# A nanobody against a Flavobacteriaceae coenzyme A pyrophosphatase

The surface this nanobody covered on coenzyme A pyrophosphatase, from a Flavobacteriaceae bacterium, had three parts: a loop running into a short helix, an exposed strand, and a neighbouring patch of aromatic and charged side chains. Everything said here about structures and binding comes from computational prediction, not measurement.

Target sequence: MQFHSFLEFVPKIQELPLPGLSEQLTMAPAMRKQLLEKSIINPKNAAVICLFYKGIQGETSFYLIRRSSYPGVHSNQVGFPGGQIDPSDQTPWDAAKRELWEELGISPQQITQIRKITPLYIPPSHFWVDCFLAYSTSKIKLNLDPNEVKEVISVSLVELINIKNSFTDQLENNGNKTPIYILSDNTVWGATAMILAEIKSIILKVLN

Starting nanobody: EVQLVESGGGLVQAGGSLRLSCVASGIDVSKYPIAWYRQPPGNERDWVATIYSGIRAYADSVKGRFTVSRDNAKNTLYLQMNSLEPEDTATYYCWDKAHEIWGQGTLVTVSS

Folding the sequences together gives this model.
């Protein structure tokens, strides 16, 4: 999909009824599906952003990142740019823009919000996550923060909409099969895969 | 159009209970996080509770006293409020976190 064609679909993306939980759950780890009667006190808030941009060949692409991690079993996580909302942020969207600038060096003035999509709760970290779709028509020059970002992963929109679900038993430490995406040779799972499932559904509905 | 309509507010004695309802139209409440907020007289809106899937999240101030629940067949959320205190006096709102749509509110007054 060429980026100029993607931009023509933005109004339909903005108005589409969100797919919501049912699409997110298609990629939910087994442990998350078992959280039926969980009571949680004072969860934290975060914001993430899926930024669509024009790739080198004019194709529509977006960024994922491999986070710099603490030592431990959860290292090498692939996710969207973003992070915890802090007191200086006026809105979750402002937090998403601030984190994008801090992590990737992409100026808030270079991006345009498309819409917020269905929020997600992440049990292991106790975050409610607001998820934003956005685009940039500017030439992007990345400036990574090596303390936050180990690497940036460019994913084409065509790769996402053609992706097939895979499974692994190596991630949940209990032998359960975890739904995953393999995107540009990266294993993507958990919250990021759940968000991508909704994004994939949105784009497929707009194209029909 | 998406609409959220709260009901069940009223006057109650301290130590008493009330159940609030939030009836939704234009959305399926089971697909999105729906929250309860409250606005005490002269103050800002405070988050109270959120329900999404099987997750129920609460503010520390209502832990163990309030319970959020959902009836999908009626497309309705509930807030069961027990052991009410005068500090719980507020207008209570439900809020669709995904679509950023507020209800009109229902007033709860807790007398001492």
């Amino acid at each position: 999909m060429q980026f100029h064609s993607f931009l023509e679909f933005v109004p339909k993306i903005q108005e589409l009824p969100l797919p919501g939980l049912s699409e997110q759950l298609t990629m939910a780890p087994a442990m998350r599906k078992q959280l039926l009667e969980k009571s949680i006190i004072n969860p934290k808030n975060a914001a993430v952003i899926c930024l669509f941009y024009k790739g080198i060949q004019g194709e529509t692409s977006f960024y994922l990142i491999r986070r710099s991690s603490y030592p431990g079993v959860h290292s090498n996580q692939v996710g969207f740019p973003g992070g915890q909302i802090d007191p200086s942020d006026q809105t979750p969207w402002d937090a998403a823009k601030r984190e994008l600038w801090e992590e990737l060096g992409i100026s808030p003035q270079q991006i345009t919000q498309i819409r917020k999509i269905t929020p997600l709760y992440i049990p292991p970290s106790h975050f409610w996550v607001d998820c934003f779709l956005a685009y940039s028509t500017s030439k992007i020059k990345l400036n990574l923060d090596p303390n936050e970002v180990k690497e940036v992963i460019s994913v084409s929109l065509v790769e996402l909409i053609n992706i097939k679900n895979s499974f692994t038993d190596q991630l949940e430490n209990n032998g359960n099969k975890t739904p995953i995406y393999i995107l540009s040779d990266n294993t993507v799972w958990g919250a990021t895969a759940m968000i991508l499932a909704e994004i994939k559904s949105i784009i497929l509905k707009v194209l029909n | 159009e998406v609409q959220l309509v709260e009901s069940g507010g009223g006057l109650v004695q301290a130590g008493g209970s009330l159940r609030l309802s939030c009836v939704a139209s234009g959305i399926d409440v089971s697909k999105y996080p729906i929250a309860w907020y409250r606005q005490p007289p002269g103050n800002e809106r405070d988050w109270v509770a959120t329900i999404y899937s099987g997750i129920r999240a609460y503010a520390d101030s209502v832990k163990g006293r309030f319970t959020v629940s959902r009836d999908n067949a009626k497309n309705t959320l509930y807030l069961q409020m027990n052991s009410l205190e005068p500090e719980d006096t507020a207008t209570y709102y439900c809020w669709d976190k995904a679509h950023e749509i507020w209800g009109q509110g229902t007033l709860v007054t807790v007398s001492s």

Residues are numbered sequentially along each chain, not by an antibody scheme. At the outset, the binder's CDR1 lay along target L18 to L21, CDR2 ran beside target K38 to N42, and CDR3 reached target K116 and D130. Each step made one or more replacements in the baseline, the best design up to that point.

## The CDR loops around target L18 to S22

The first step was H99R, in CDR3, where the histidine had rested against target L18. Predicted affinity fell far below that of the baseline. The variant could not be placed reliably on the target, so there were no new contacts to explain the drop. The starting design stayed.

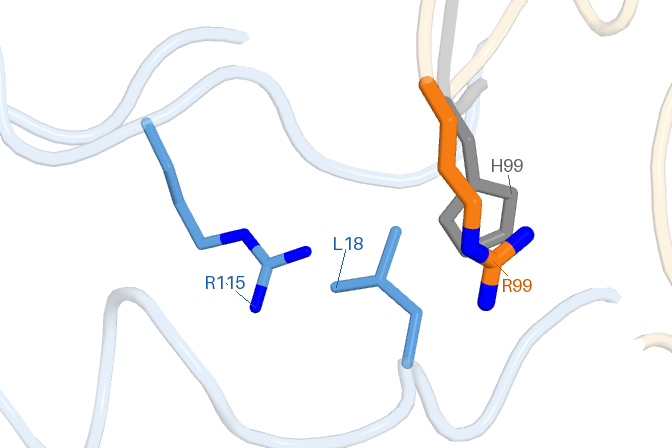
Binder replacement H99R near target L18 and R115, with the old side chain gray, the new one orange and target residues blue. Here and below, any dashes link polar atoms that lie close in one sampled model; only those that persist from model to model count as bonds in the text.

Next came K31N/I55Y. In CDR1, K31 had made a hydrogen bond between its own backbone and that of target L21; in CDR2, I55 had touched target Y121. Computed binding was tighter, and the pair became the baseline.

N31 kept the backbone bond, added hydrogen bonds to the backbone of target P19, L21 and S22 and to the S22 side chain, and lay against G20. Y55 spread across target I40, Y121 and P123, although binder W47, T50 and S53 lost contacts. A short amide suits exposed backbone and a ring suits a nonpolar surface, so either replacement could have helped.

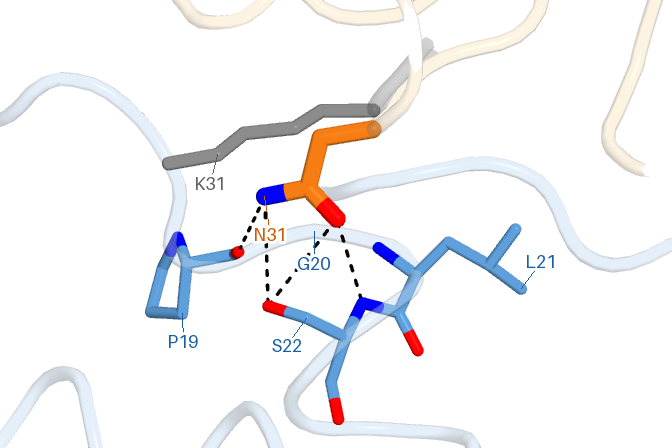
Binder replacement K31N beside target P19, G20, L21 and S22.

G26L/Y32F changed two CDR1 residues. G26 had only grazed target P17, while Y32 had lain against target L18 and G20 and hydrogen-bonded to the L18 backbone. This form was predicted to grip about as tightly as the baseline, and was not kept. L26 remained peripheral. F32 lost the hydrogen bond but kept the packing and reached target T118, suggesting that the tyrosine hydroxyl was dispensable in this combination.

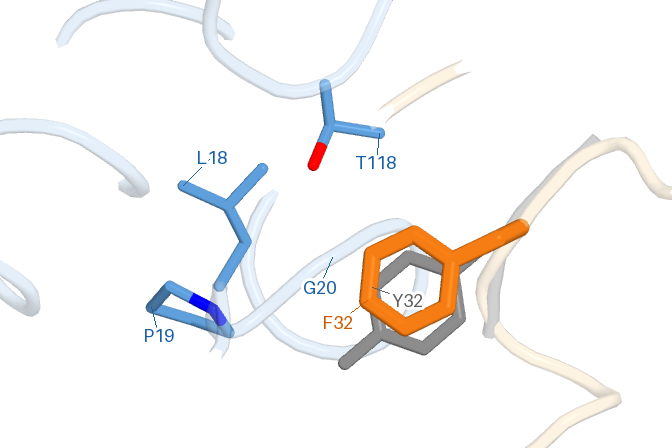
Binder replacement Y32F with target L18, P19, G20 and T118.

N31G removed the side chain that had bonded along target P19 to S22. Built from the baseline, this variant was the weaker binder in prediction. Glycine retained only the backbone-to-backbone bond with target L21. Because the replacement came alone, it offered direct evidence that the asparagine contributed, probably through its hydrogen bonds.

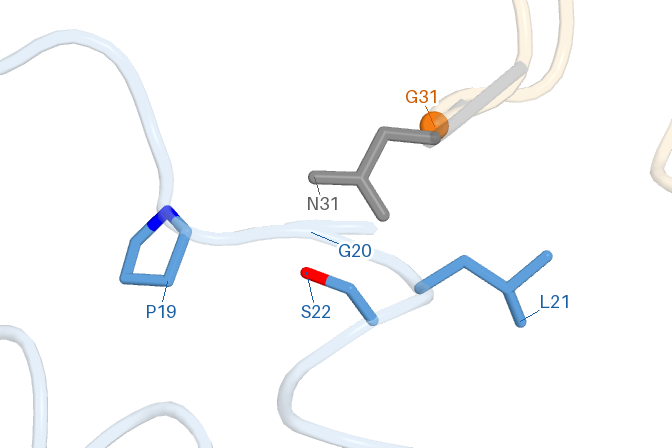
Binder replacement N31G next to target P19, G20, L21 and S22.

In S30R/Y55F, the serine had been at the fringe of target L21, and the tyrosine had covered target I40, Y121 and P123. Under these replacements, the interface was expected to become weaker. R30 found no substantial contact, F55 settled on target I40 and W128 instead, and binder N31 lost some of its bonds to the target backbone. Either replacement might have been responsible, and both were dropped.

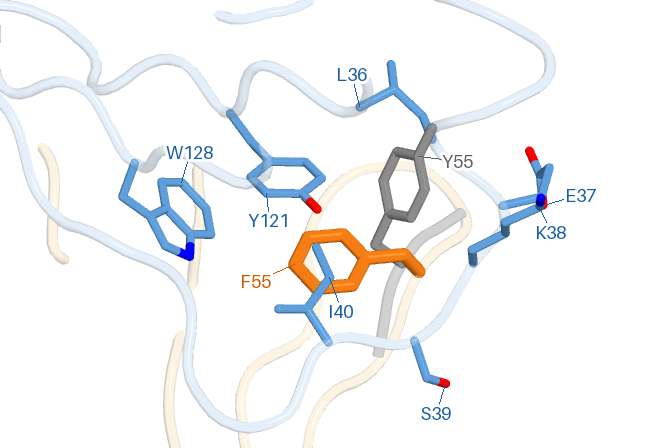
Binder replacement Y55F with target L36 to I40, Y121 and W128.

## CDR2, CDR3 and the patch around target W128

K97R/H99R put two arginines into CDR3. K97 had touched target P119 and bonded through its backbone to target K116, while H99 had packed against target L18 and bonded to its backbone. The modelling suggested that the pair made the binder more potent at binding, and it became the baseline.

R97 retained the lysine's contacts, formed a salt bridge with target D130, hydrogen-bonded to N45 and lay against W128, despite the like charge of K116 nearby. R99 hardly reached target L18. Arginine's flat, charged tip can serve polar and aromatic partners together, making R97 the likelier contributor, though this step did not isolate it.

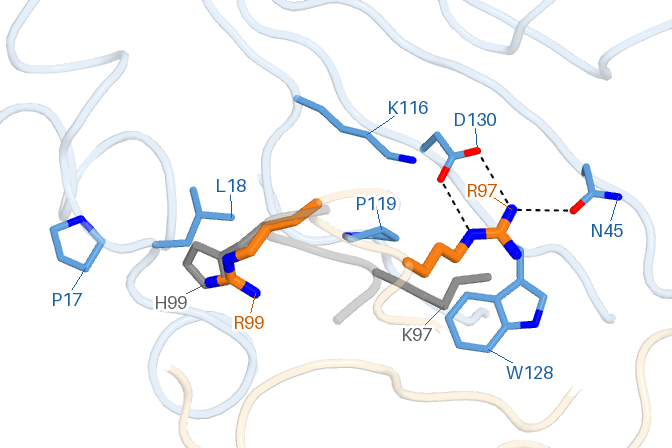
Binder replacements K97R and H99R with target P17, L18, N45, K116, P119, W128 and D130.

N31G/Y55W replaced the asparagine bonded along target P19 to S22 and the tyrosine that now touched target L36 and P123. Predicted affinity declined steeply from the baseline. No dependable binding pose emerged. N31G had already been costly alone, and the bulkier tryptophan may have added to the damage, but its share was unclear.

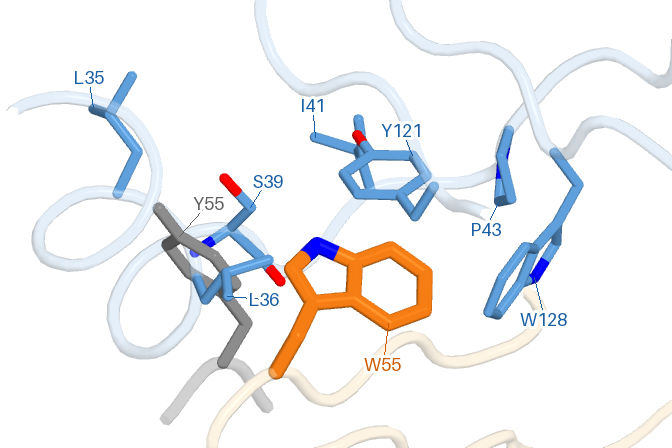
Binder replacement Y55W among target L35, L36, S39, I41, P43, Y121 and W128.

S53T added a methyl group to a CDR2 serine that sat against target L21. Computed binding was essentially unaltered. The threonine only brushed target L21 and L25, so this position seemed to have little at stake between the two small side chains. Serine stayed.

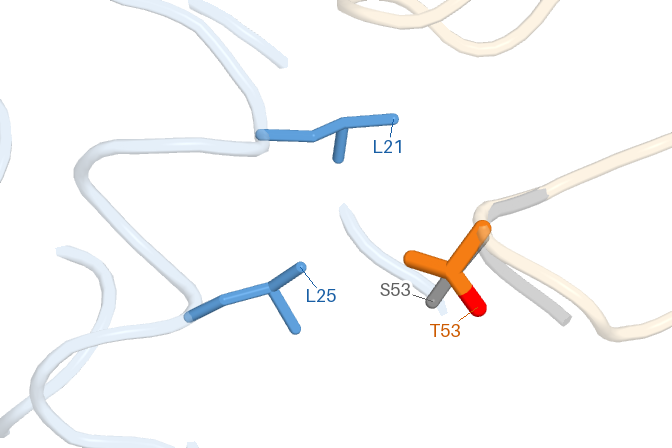
Binder replacement S53T near target L21 and L25.

Y52H/R97Q altered both CDR2 and CDR3. Y52 had packed against target L21, Y121 and W128, and R97 had linked target N45, P119, W128 and D130. This form was predicted to grip far less tightly. Its position on the target was uncertain. Histidine offers less nonpolar surface and glutamine cannot form a salt bridge, so both were plausible causes.

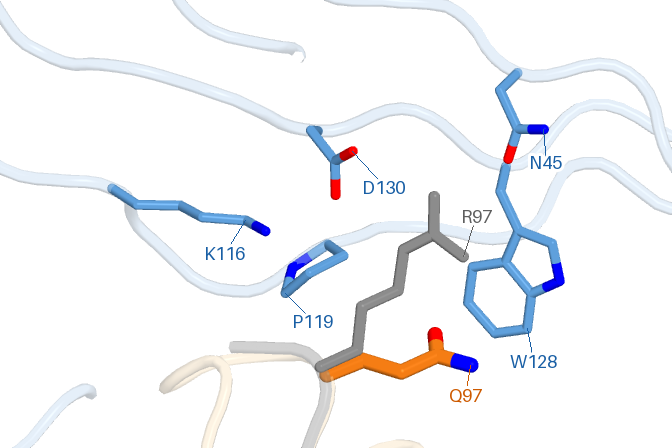
Binder replacement R97Q, overlaid on the earlier design's pose, with target N45, K116, P119, W128 and D130.

A57L enlarged a CDR2 alanine that had just skimmed target I40. The variant was the stronger binder in prediction and became the baseline. Leucine reached target I40, P43, Y121 and W128, joining the exposed strand to the aromatic patch. It apparently filled a hydrophobic space that alanine had left open, and as the only replacement it could take the credit.

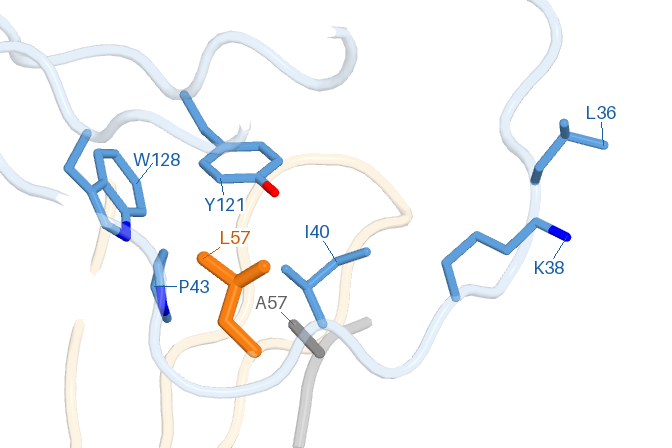
Binder replacement A57L among target L36, K38, I40, P43, Y121 and W128.

Y55K exchanged the ring resting on target P123 for a flexible, charged chain. The interface was expected to become much weaker. K55 touched target L35 instead, and binder T50 lost contact with target W128. The lysine gained no salt bridge, so it probably gave up useful ring packing for little in return.

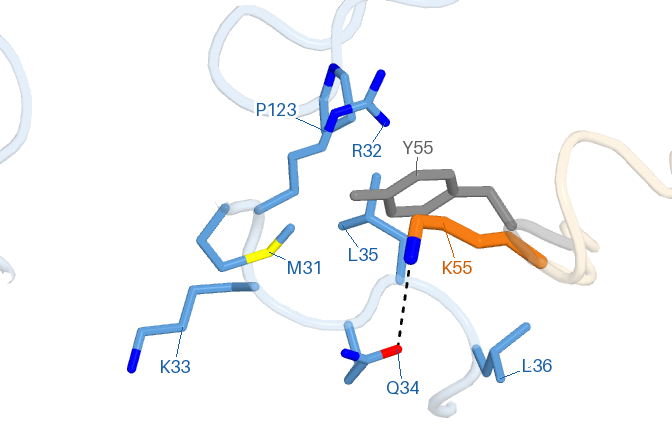
Binder replacement Y55K with target M31 to L36 and P123.

L57I/R97Y changed the leucine lying among target I40, P43, Y121 and W128, along with the arginine paired with target D130. The modelling suggested less potent binding than the baseline's.

I57 kept the same partners. Y97 still touched target P119 and W128 but lost the bonds to N45, K116 and D130, and the salt bridge from binder E100 to target K116 also went. A little extra packing appeared elsewhere. The polar losses seemed the likelier cause, though isoleucine's different shape could not be excluded.

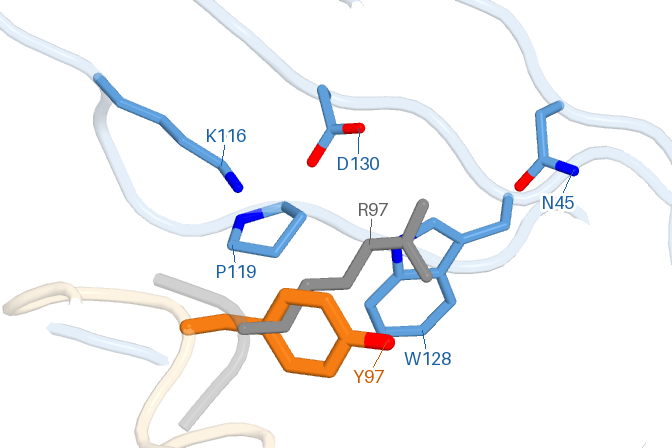
Binder replacement R97Y with target N45, K116, P119, W128 and D130.

Y55K/R97M replaced the tyrosine on target P123 and the arginine spanning target N45, W128 and D130. Predicted affinity showed a large decline. The complex could not be modelled with confidence. Since Y55K alone had done comparable harm, this step said little about methionine.

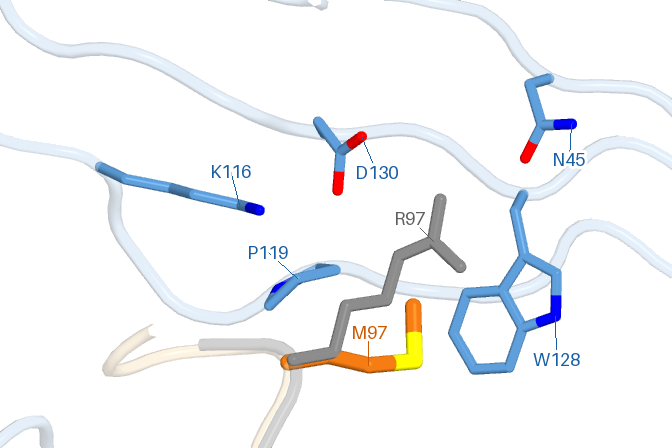
Binder replacement R97M, overlaid on the earlier design's pose, with target N45, K116, P119, W128 and D130.

## Across the interface, from target P19 to D130

N31R lengthened the CDR1 residue whose amide had nestled along target P19 to S22. Computed binding was far weaker. R31 bonded to the backbone of target P19 and kept its backbone link to L21, but lost G20 and S22. Together with the glycine result, this suggested that the site needed a short polar side chain, able to make its bonds close to the binder's backbone.

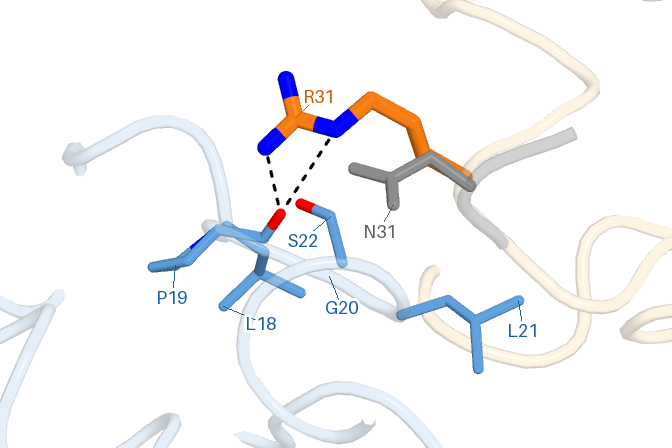
Binder replacement N31R beside target L18, P19, G20, L21 and S22.

P33F/R97L changed two residues that had both touched target P119 and W128, with R97 also bonded to target N45 and D130. This form was predicted to grip much less tightly. No trustworthy pose was found. Phenylalanine may have crowded the proline's space, and leucine could not supply arginine's side-chain bonds, but the effects were inseparable.

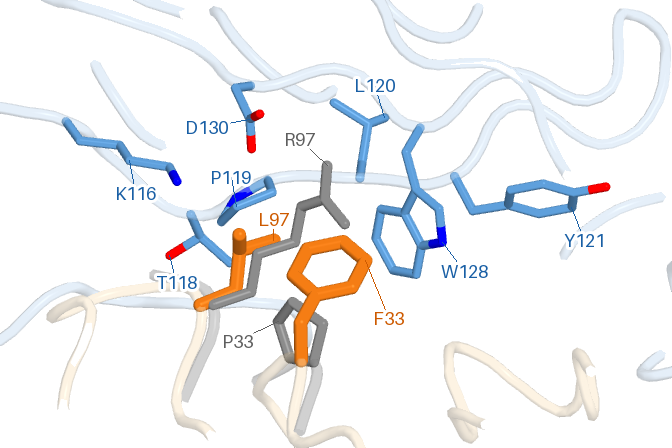
Binder replacements P33F and R97L, overlaid on the earlier design's pose, with target K116, T118 to Y121, W128 and D130.

R56E reversed a charge in CDR2. R56 had formed a salt bridge with target E37 in the starting design, but by now showed only a backbone bond to target K38. In prediction, the variant was neither clearly stronger nor weaker. E56 lost that bond and merely grazed target I40, implying that this side chain mattered little. The baseline kept arginine.

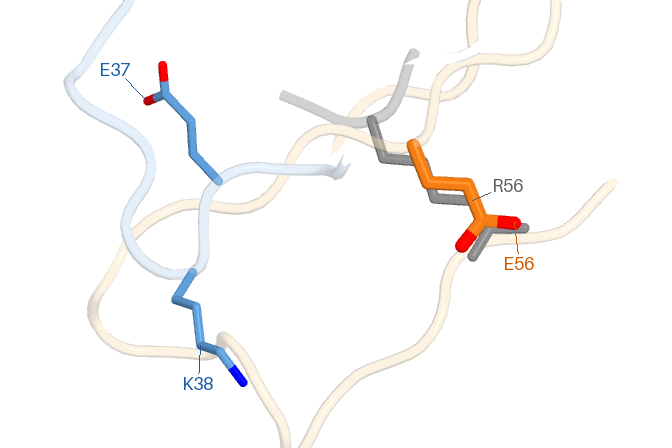
Binder replacement R56E near target E37 and K38.

A98Y placed a large ring in CDR3, where alanine had sat just within reach of target L18, K116, T118 and P119. The interface was expected to become far weaker. Yet Y98 packed against target L18 and hydrogen-bonded to its backbone, so the contacts did not explain the result. The ring may have strained a closely fitted loop.

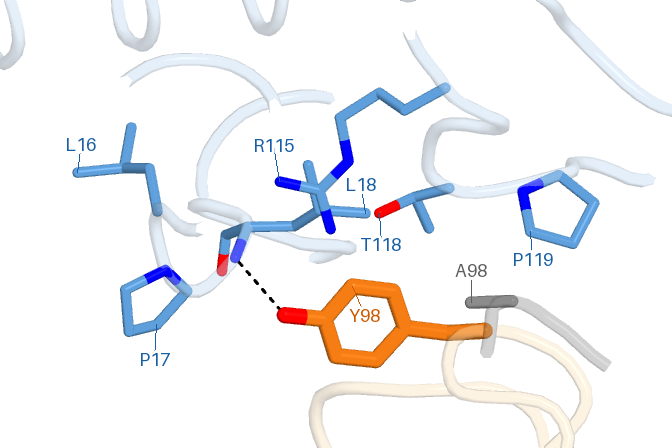
Binder replacement A98Y among target L16, P17, L18, R115, T118 and P119.

R97N shortened and neutralized the residue that had reached target N45, P119, W128 and D130. The modelling suggested far less potent binding. No reliable pose remained. This lone replacement showed that position 97 mattered in its own right, probably because asparagine lacked both the reach and the charge to engage target D130.

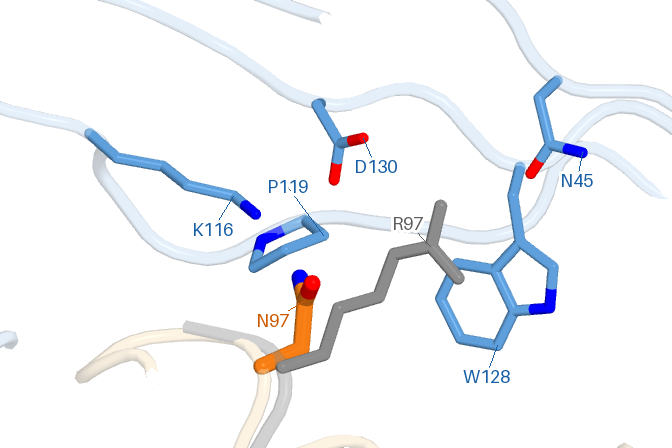
Binder replacement R97N, overlaid on the earlier design's pose, with target N45, K116, P119, W128 and D130.

## The whole interface

The best design carried K31N/I55Y/A57L/K97R/H99R. It was predicted to bind far better than the starting nanobody, with a confidently modelled interface.

Final nanobody: EVQLVESGGGLVQAGGSLRLSCVASGIDVSNYPIAWYRQPPGNERDWVATIYSGYRLYADSVKGRFTVSRDNAKNTLYLQMNSLEPEDTATYYCWDRAREIWGQGTLVTVSS

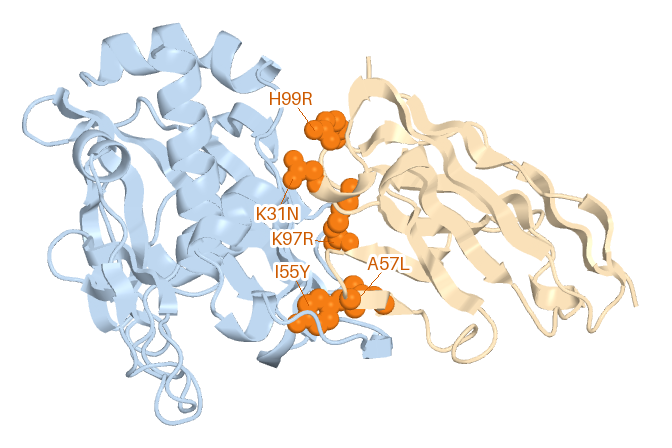
The final complex, with the target pale blue, the binder pale orange and the side chains that differ from the start shown as orange spheres.

The predictions favored a short polar side chain, asparagine, at binder position 31 to bond along target P19 to S22. They favored leucine at 57 to fill the space among target I40, P43, Y121 and W128, tyrosine at 55 against target P123, and arginine at 97 to combine packing on target W128 with bonds to N45 and D130.

Around these, binder Y32, P33 and Y52 supplied ring packing, Y58 paired its backbone with the target strand, and E100 formed a salt bridge with target K116. Positions 53 and 56 tolerated the replacements tried, while R99 had no demonstrated benefit of its own. The predictions argued against glycine or arginine at 31, lysine at 55 and a bulky ring at 98, and disfavored every variant that put a neutral residue at 97.